Designing a nanobody against a bacterial diguanylate cyclase

The target was a diguanylate cyclase from Gammaproteobacteria, possibly a single domain of the protein.

Target sequence: MLDIDHFKKINDTYGHLEGDRVLKKLGQLLISQSEKTDLVSRFVGEEFLIFRPNTNRDDMLLFCKKLHVLMADIVIGTISLKGSIGVSFFSERMTFDDVFTQADSALYNAKELGRNRTEIYSNN

Starting nanobody, numbered sequentially along its chain: QVQLQESGGGLVQAGGSLRLSCAAAGRGFRLNLLGWFRQAPGKEREFVGTMIWDSGYTYYADSVKGRFIISRDNAKNTVYLQMNSLKPEDTAVYYCAALAADLSTGGFEQYWGQGTQVTVSS

Predicted starting complex, target first:
């Protein structure tokens, strides 16, 4: 689960047209970095869902680090794009809703811990 | 809103095969994931396998890998579970589940079918 940091400020400062361009560029970036086996979908507002079935914990963390670097290359006026990422790993005892809820909780923690970061759901 | 209907359950002998179907119906949604879960009597529900709708990529639980095959018919919004080399341990109620986006809100929701019974006799 990925959310754009301060997206309301981008819209308020540069207008909704520029905000829509940012969302399109981020979507294109996520697709460009995805494997054919991945699901990339826009969620509500400025949130994106990324499901990677063919991965492991270490490769997923490297992927998230790469996303943070590549997002900074998207520039709005003088501002580099930043995002917060929440990660949950699917287990066979979880439903789709369980893994989604855990990723959303991790995303909330990423925002609370200063944004522009990745947090993994853990036994908090 | 998505409505899921499973069919194809029944009684089969060990070593046999059975194919389940799950038809997705409704308006104003986009399917993202469609998958299968099962629950044996007195046990917790467990994951069987899933398909990413757009790509057709499949992922399976280790207990069924190599024996079960998920496929789809895009024209019918239908996913199938082909179950081969069935074992008595595969006896359960099989549920279809979907993660789908509501096109009016953009929100994602999980949807469940009512389940179909599969019984594997020895």
């Amino acid at each position: 689960m990925l959310d754009i940091d301060h997206f309301k400020k981008i819209n308020d400062t540069y207008g909704h047209l520029e905000g829509d361009r940012v969302l399109k560029k981020l979507g294109q970036l996520l697709i460009s970095q995805s494997e054919k086996t991945d699901l990339v979908s826009r969620f509500v507002g400025e949130e994106f869902l990324i499901f990677r079935p063919n991965t492991n914990r270490d490769d997923m963390l490297l992927f998230c680090k790469k996303l943070h670097v590549l997002m900074a290359d998207i520039v709005i006026g003088t501002i580099s794009l930043k995002g917060s990422i929440g990660v949950s790993f699917f287990s066979e005892r979880m439903t789709f809703d369980d893994v989604f809820t855990q990723a959303d909780s991790a995303l909330y923690n990423a925002k609370e811990l200063g944004r522009n970061r990745t947090e993994i759901y853990s036994n908090n | 809103q998505v409505q899921l209907q499973e069919s194809g359950g029944g009684l089969v002998q060990a070593g046999g095969s059975l194919r389940l179907s799950c038809a997705a119906a409704g308006r104003g949604f986009r399917l993202n994931l469609l998958g299968w879960f099962r629950q044996a009597p007195g046990k917790e529900r467990e994951f069987v396998g899933t398909m990413i709708w757009d790509s057709g990529y499949t992922y399976y639980a280790d207990s069924v890998k190599g024996r079960f095959i998920i496929s789809r018919d895009n024209a019918k919004n239908t996913v199938y579970l082909q179950m081969n080399s069935l074992k008595p341990e595969d006896t359960a109620v099989y549920y279809c589940a979907a993660l789908a986006a509501d096109l009016s809100t953009g929100g994602f929701e999980q949807y469940w079918g009512q389940g179909t019974q599969v019984t594997v006799s020895s």

All structures and binding outcomes described here were predicted by computer, and none was measured.

Round 1 made two swaps in the binder, N32Y in CDR1 and I52Y in CDR2. With both present, its hold on the target was predicted to loosen. The tyrosines added aromatic bulk, but neither the starting design nor the variant could be placed reliably on the target, so no contact explained the loss. The starting design remained the best design so far.

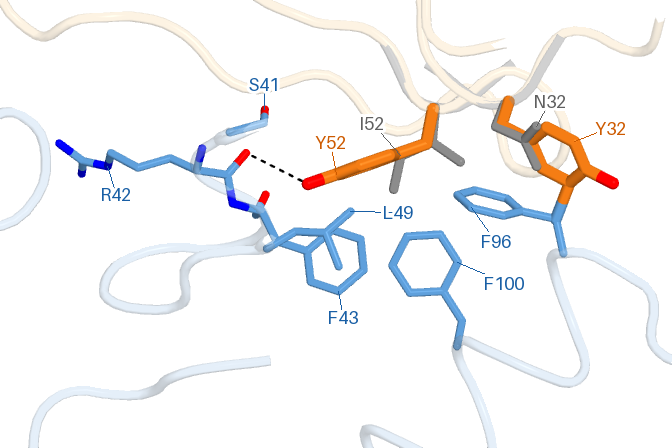
Swaps I52Y and N32Y near target S41, F43, F96 and F100, with the old binder laid onto the new pose, old side chains in gray, new ones in orange and target residues in blue. Each close-up shows one of several predicted models, with close polar atoms joined by dashes; the text follows the consensus of the predictions, so the two can differ.

Round 2 combined L33V in CDR1 with S55V in CDR2. The variant behaved in the model as a compromised binder. One swap shortened a hydrophobic side chain and the other replaced a hydroxyl with a branched, nonpolar group. The binding position remained uncertain, and both were dropped.

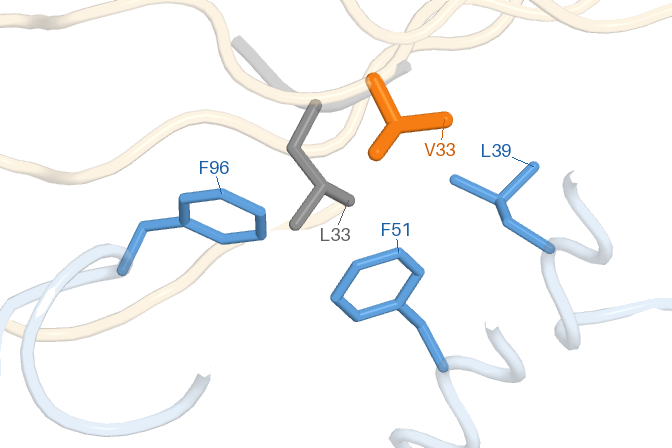
Swap L33V with target L39, F51 and F96.

Round 3 tested F108A alone, in CDR3. This variant was predicted to lose affinity. Cutting the ring back to a methyl group did not settle the binder on the target, leaving no dependable contacts to interpret. F108 was retained.

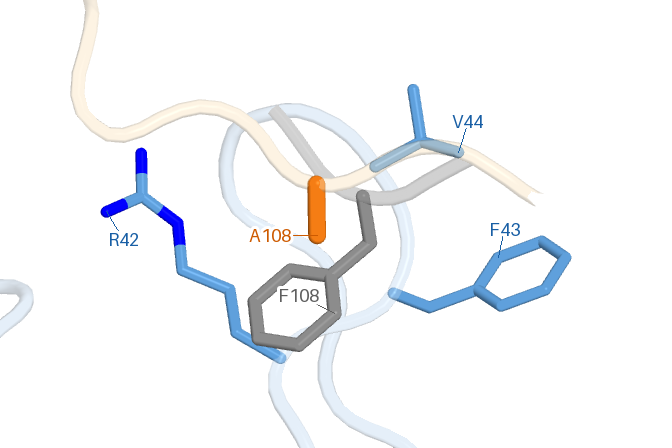
Swap F108A beside target R42, F43 and V44, with the old binder laid onto the new pose.

Round 4 introduced N32L and F108L, and the computed hold on the target was weaker. Leucine replaced a polar amide in CDR1 and an aromatic ring in CDR3, again without yielding a well-defined complex. Neither swap was kept.

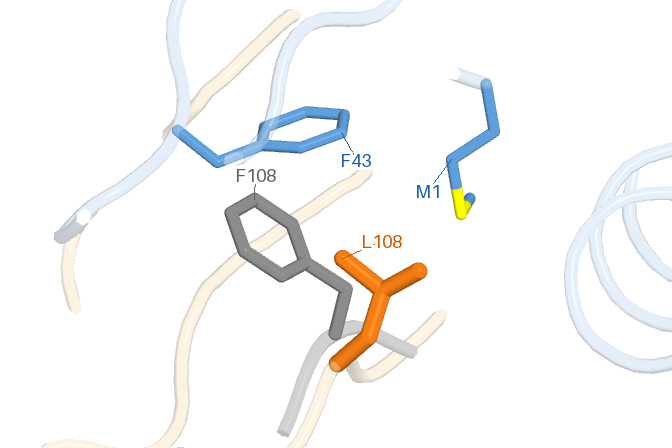
Swap F108L near target M1 and F43, with the old binder laid onto the new pose.

Round 5 paired G35F in CDR1 with F108W and gave a predicted loss of affinity. Both swaps added bulk, but with the binder's placement still unresolved, the loss could not be traced to either. The starting design stayed in place.

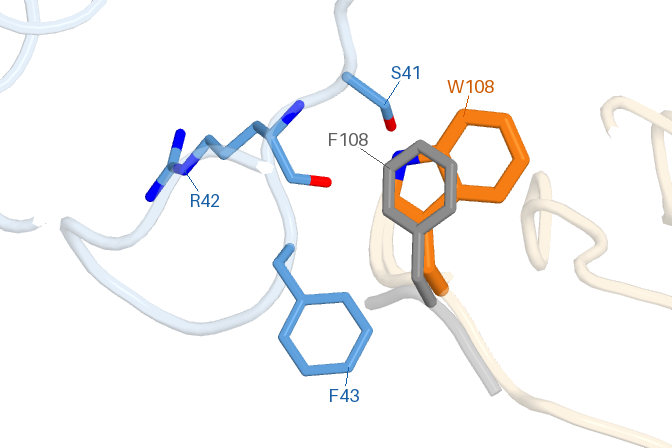
Swap F108W beside target S41, R42 and F43, with the old binder laid onto the new pose.

Round 6 made T50L in CDR2 and A97Q in CDR3. With these present, the binder's hold was predicted to tighten, and a credible binding position emerged. Binder L50 rested against target F51, in a strand, and F96, in a helix. Binder Q97 lay against the same F96 and formed hydrogen bonds to its backbone and to target D97.

Leucine offers aromatic rings a larger nonpolar surface than threonine does, while glutamine reaches polar partners that alanine cannot. Together they probably anchored the binder around F96, although their shares could not be separated. Both were carried forward in the new best design so far.

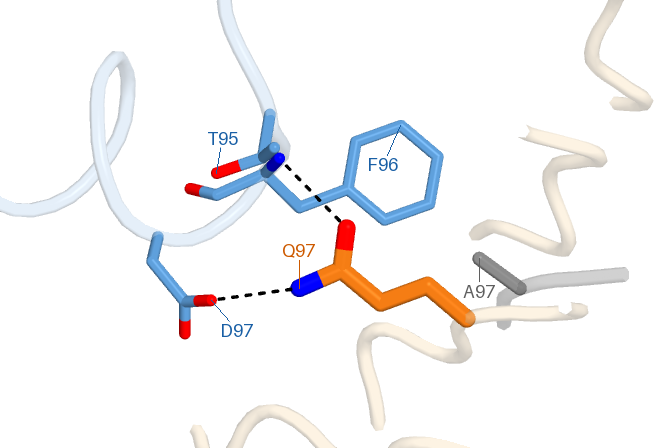
Swap A97Q with target T95, F96 and D97.

Round 7 combined I52V with A101R in CDR3, and the variant was modelled as a poorer binder. Binder I52 had touched target L39, F51 and P53, whereas the shorter valine reached only F51. Binder A101 had sat against target F43, and arginine exchanged that contact for a hydrogen bond to the backbone of R42. New contacts from binder L33 to target F51 and binder Y57 to target N54 apparently did not make up for the lost nonpolar packing. Both swaps were discarded.

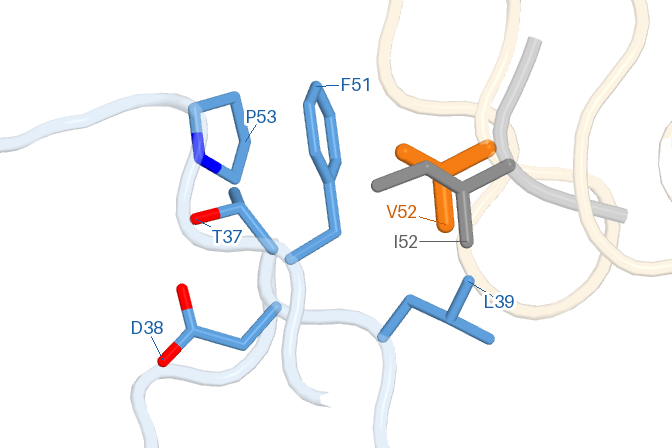
Swap I52V with target T37, L39, F51 and P53.

Round 8 tested N32E, and the variant was predicted to keep about the same affinity. Binder N32 had leaned on target L39 and hydrogen-bonded to S41. Glutamate kept a bond to S41 but gave up L39, and binder I52 lost touch with target F51. This suggested that either polar side chain could serve the serine. With no clear gain, N32 stayed.

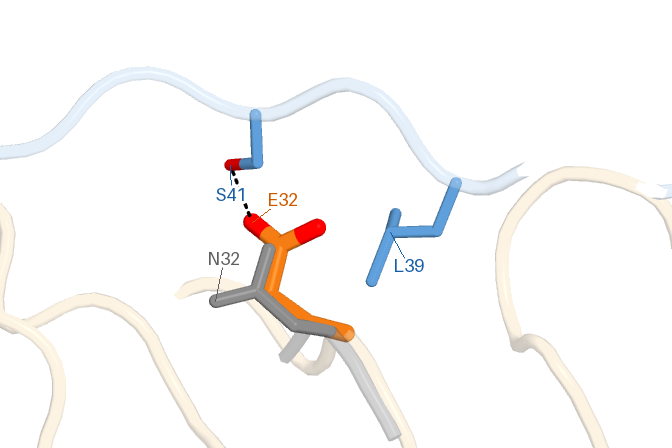
Swap N32E with target L39 and S41.

In round 9, the variant carrying N32L and Q97A had a far weaker computed hold. It no longer took up a reliable position on the target. Leucine could not supply the side-chain hydrogen bond to target S41, and alanine could not replace the bonds from binder Q97 to target F96 and D97. Removing polar anchors at two sites was a plausible cause, though neither removal was isolated. Both swaps were rejected.

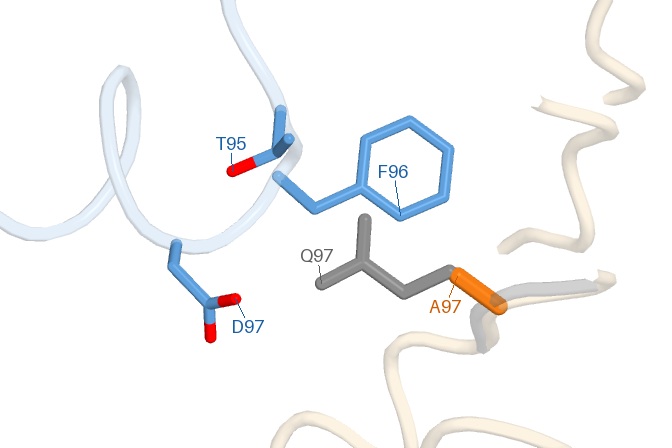
Swap Q97A near target T95, F96 and D97, with the variant laid onto the earlier design's pose.

Round 10 joined A101R to D102V in CDR3, for a predicted loss of affinity. Binder R101 again left target F43 and bonded to the backbone of R42, this time also lying against that residue. Binder D102 had only grazed F43, and valine found no lasting partner. Meanwhile, target F51 gained contact with binder L33 and lost it with I52.

Both variants containing R101 had fared worse, hinting that a long, positive side chain was poorly suited beside target R42. Each had carried a second swap, however, so this remained an inference. The round 6 design was still the best design so far.

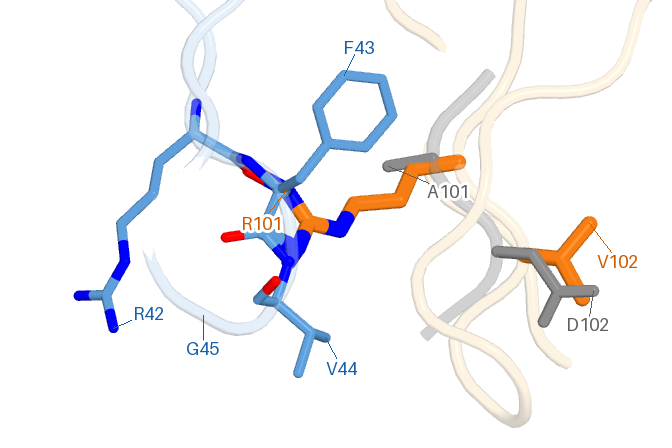
Swaps A101R and D102V with target R42, F43 and V44.

Round 11 made T105S and F108A, both in CDR3, and the binder's hold was predicted to tighten. Binder T105 had made no consistent contact, and serine just brushed target R42. The ring of binder F108 had rested on target S41, F43 and L49. With alanine there, the binder's backbone instead hydrogen-bonded to the backbones of R42 and V44. Elsewhere, binder L99 met target F43, Y57 met N54, and Q110 bonded to the backbone of D97, while binder L33 lost contact with target L39.

Removing the ring may have let CDR3 approach closely enough for backbone pairing. Yet F108A alone had been unfavorable in round 3, so any benefit presumably depended on S105 or on the anchors added in round 6. Both swaps joined the best design so far.

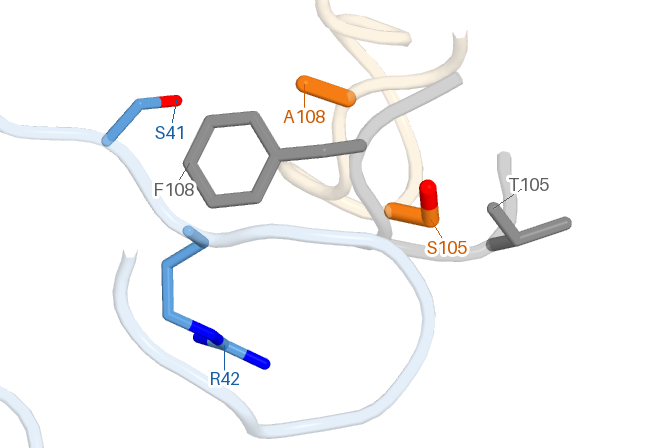
Swaps F108A and T105S beside target S41 and R42, with the old binder laid onto the new pose.

Round 12 restored two starting residues through L50T and A108F. The variant behaved in the model as a severely compromised binder, with no trustworthy placement. Threonine offered less nonpolar surface to target F51 and F96, and the returning ring may have obstructed the backbone bonds to R42 and V44. Because F108 had been compatible with a defined complex in round 6, losing L50 was the likelier cause, though this was not tested alone. Neither reversal was kept.

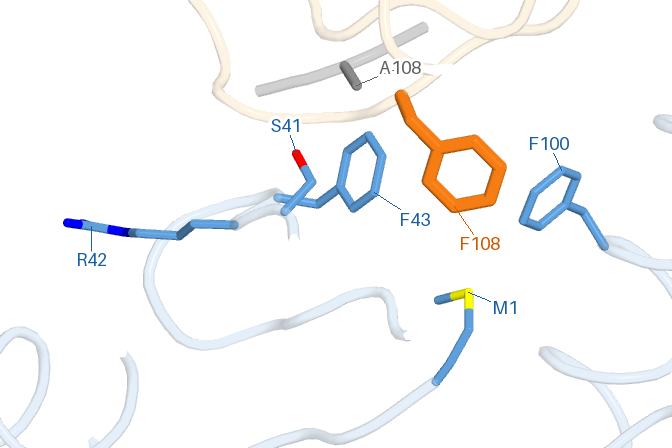
Swap A108F with target S41, R42, F43 and F100.

Round 13 combined L33Y with G107V in CDR3, and the variant was predicted to lose much of its affinity. Binder L33 had rested on target F96, and G107 had lightly touched R42 and F43. After the swaps, the binding position became uncertain. Tyrosine may have crowded F96, or valine may have restricted the backbone next to A108, since glycine permits conformations that branched residues resist. Both were dropped.

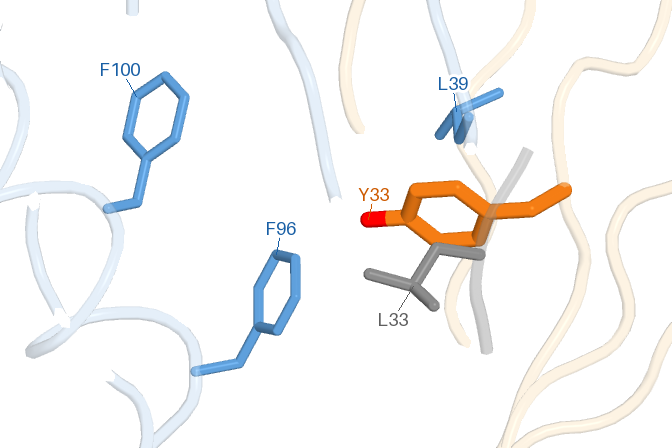
Swap L33Y with target L39, F96 and F100.

In round 14, with L33T and S105L, the computed hold was much weaker. Again the binder could not be placed with confidence. Threonine put a shorter, more polar group where leucine had met target F96, while the swap at binder position 105 added nonpolar bulk near the charged target R42. Every replacement of L33 had accompanied a loss, consistent with a preference for leucine, but none had been made alone. L33 and S105 stayed.

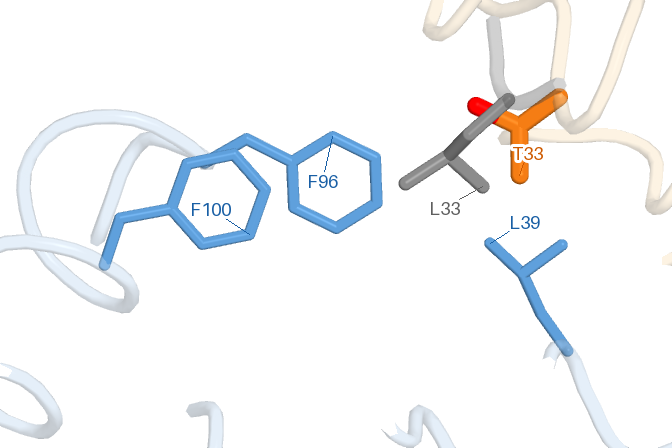
Swap L33T with target L39, F96 and F100.

Round 15 paired G35N with Q110T in CDR3 and gave a large predicted loss of affinity. Binder G35 had sat at the edge of target F96. Binder Q110 had hydrogen-bonded to target D97, including its backbone, and lain against D97 and F100. The variant had no dependable position on the target. Asparagine may have needed room that was unavailable near F96, or threonine may have been too short to cover the helix. Both swaps were set aside.

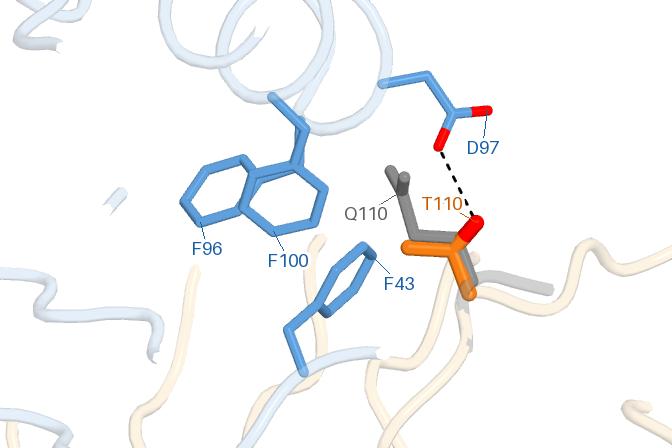
Swap Q110T with target F43, F96, D97 and F100.

Round 16 tested Q110L alone, and the binder's hold was predicted to tighten. Leucine gave up the glutamine's hydrogen bonds to target D97, kept the contacts with D97 and F100, and added one with F96. Covering the two aromatic rings with a nonpolar side chain was apparently worth more than those bonds. Their loss alone was therefore unlikely to explain round 15. The swap was kept.

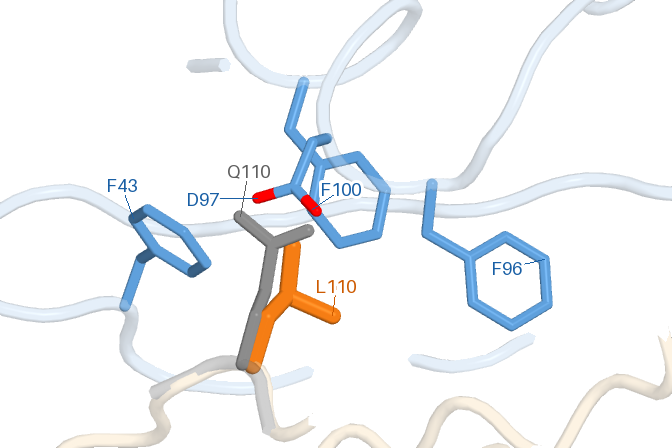
Swap Q110L with target F43, F96, D97 and F100.

The best design overall carried T50L, A97Q, T105S, F108A and Q110L. Its predicted binding was far better than that of the starting design, although the modelled interface was only moderately certain.

Final sequence: QVQLQESGGGLVQAGGSLRLSCAAAGRGFRLNLLGWFRQAPGKEREFVGLMIWDSGYTYYADSVKGRFIISRDNAKNTVYLQMNSLKPEDTAVYYCQALAADLSSGGAELYWGQGTQVTVSS

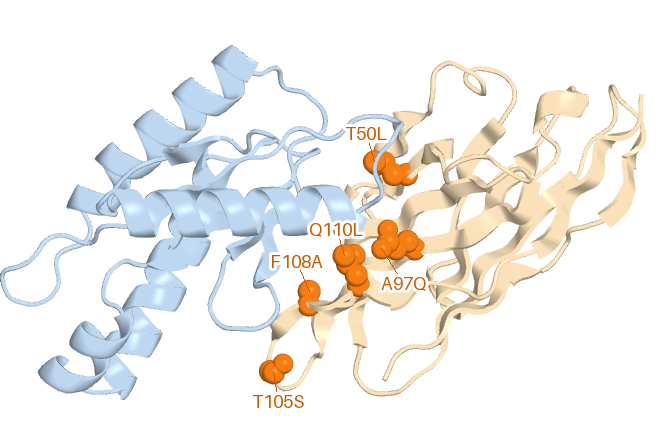
The whole final complex, with the target in pale blue, the binder in pale orange and the side chains that differ from the start as orange spheres.

For this target, the predictions favored nonpolar cover for an aromatic surface centered on F96. Binder L33, L50 and L110 met that residue, L50 and I52 met target F51, and L99 and L110 met target F100. The nanobody framework extended the interface, with F37 on target T95 and F96, F47 on F90 and E92, and W112 on T95 and bonded to D97. Of the retained swaps, only Q110L was shown to improve the prediction by itself.

Around this core, the predictions favored well-placed hydrogen bonds: glutamine at binder position 97 for target F96 and D97, a polar residue at 32 for target S41, and Y57 for target N54. Once those anchors were present, small residues at binder positions 105, 107 and 108 accompanied backbone pairing with target R42 and V44. On the evidence of paired swaps, the changes to avoid were shortening the hydrophobic residues at binder positions 33, 50 and 52, removing the polar anchors at 32 and 97, adding bulk at 33, 35, 105 or 107, and placing arginine at 101 beside the target's own R42.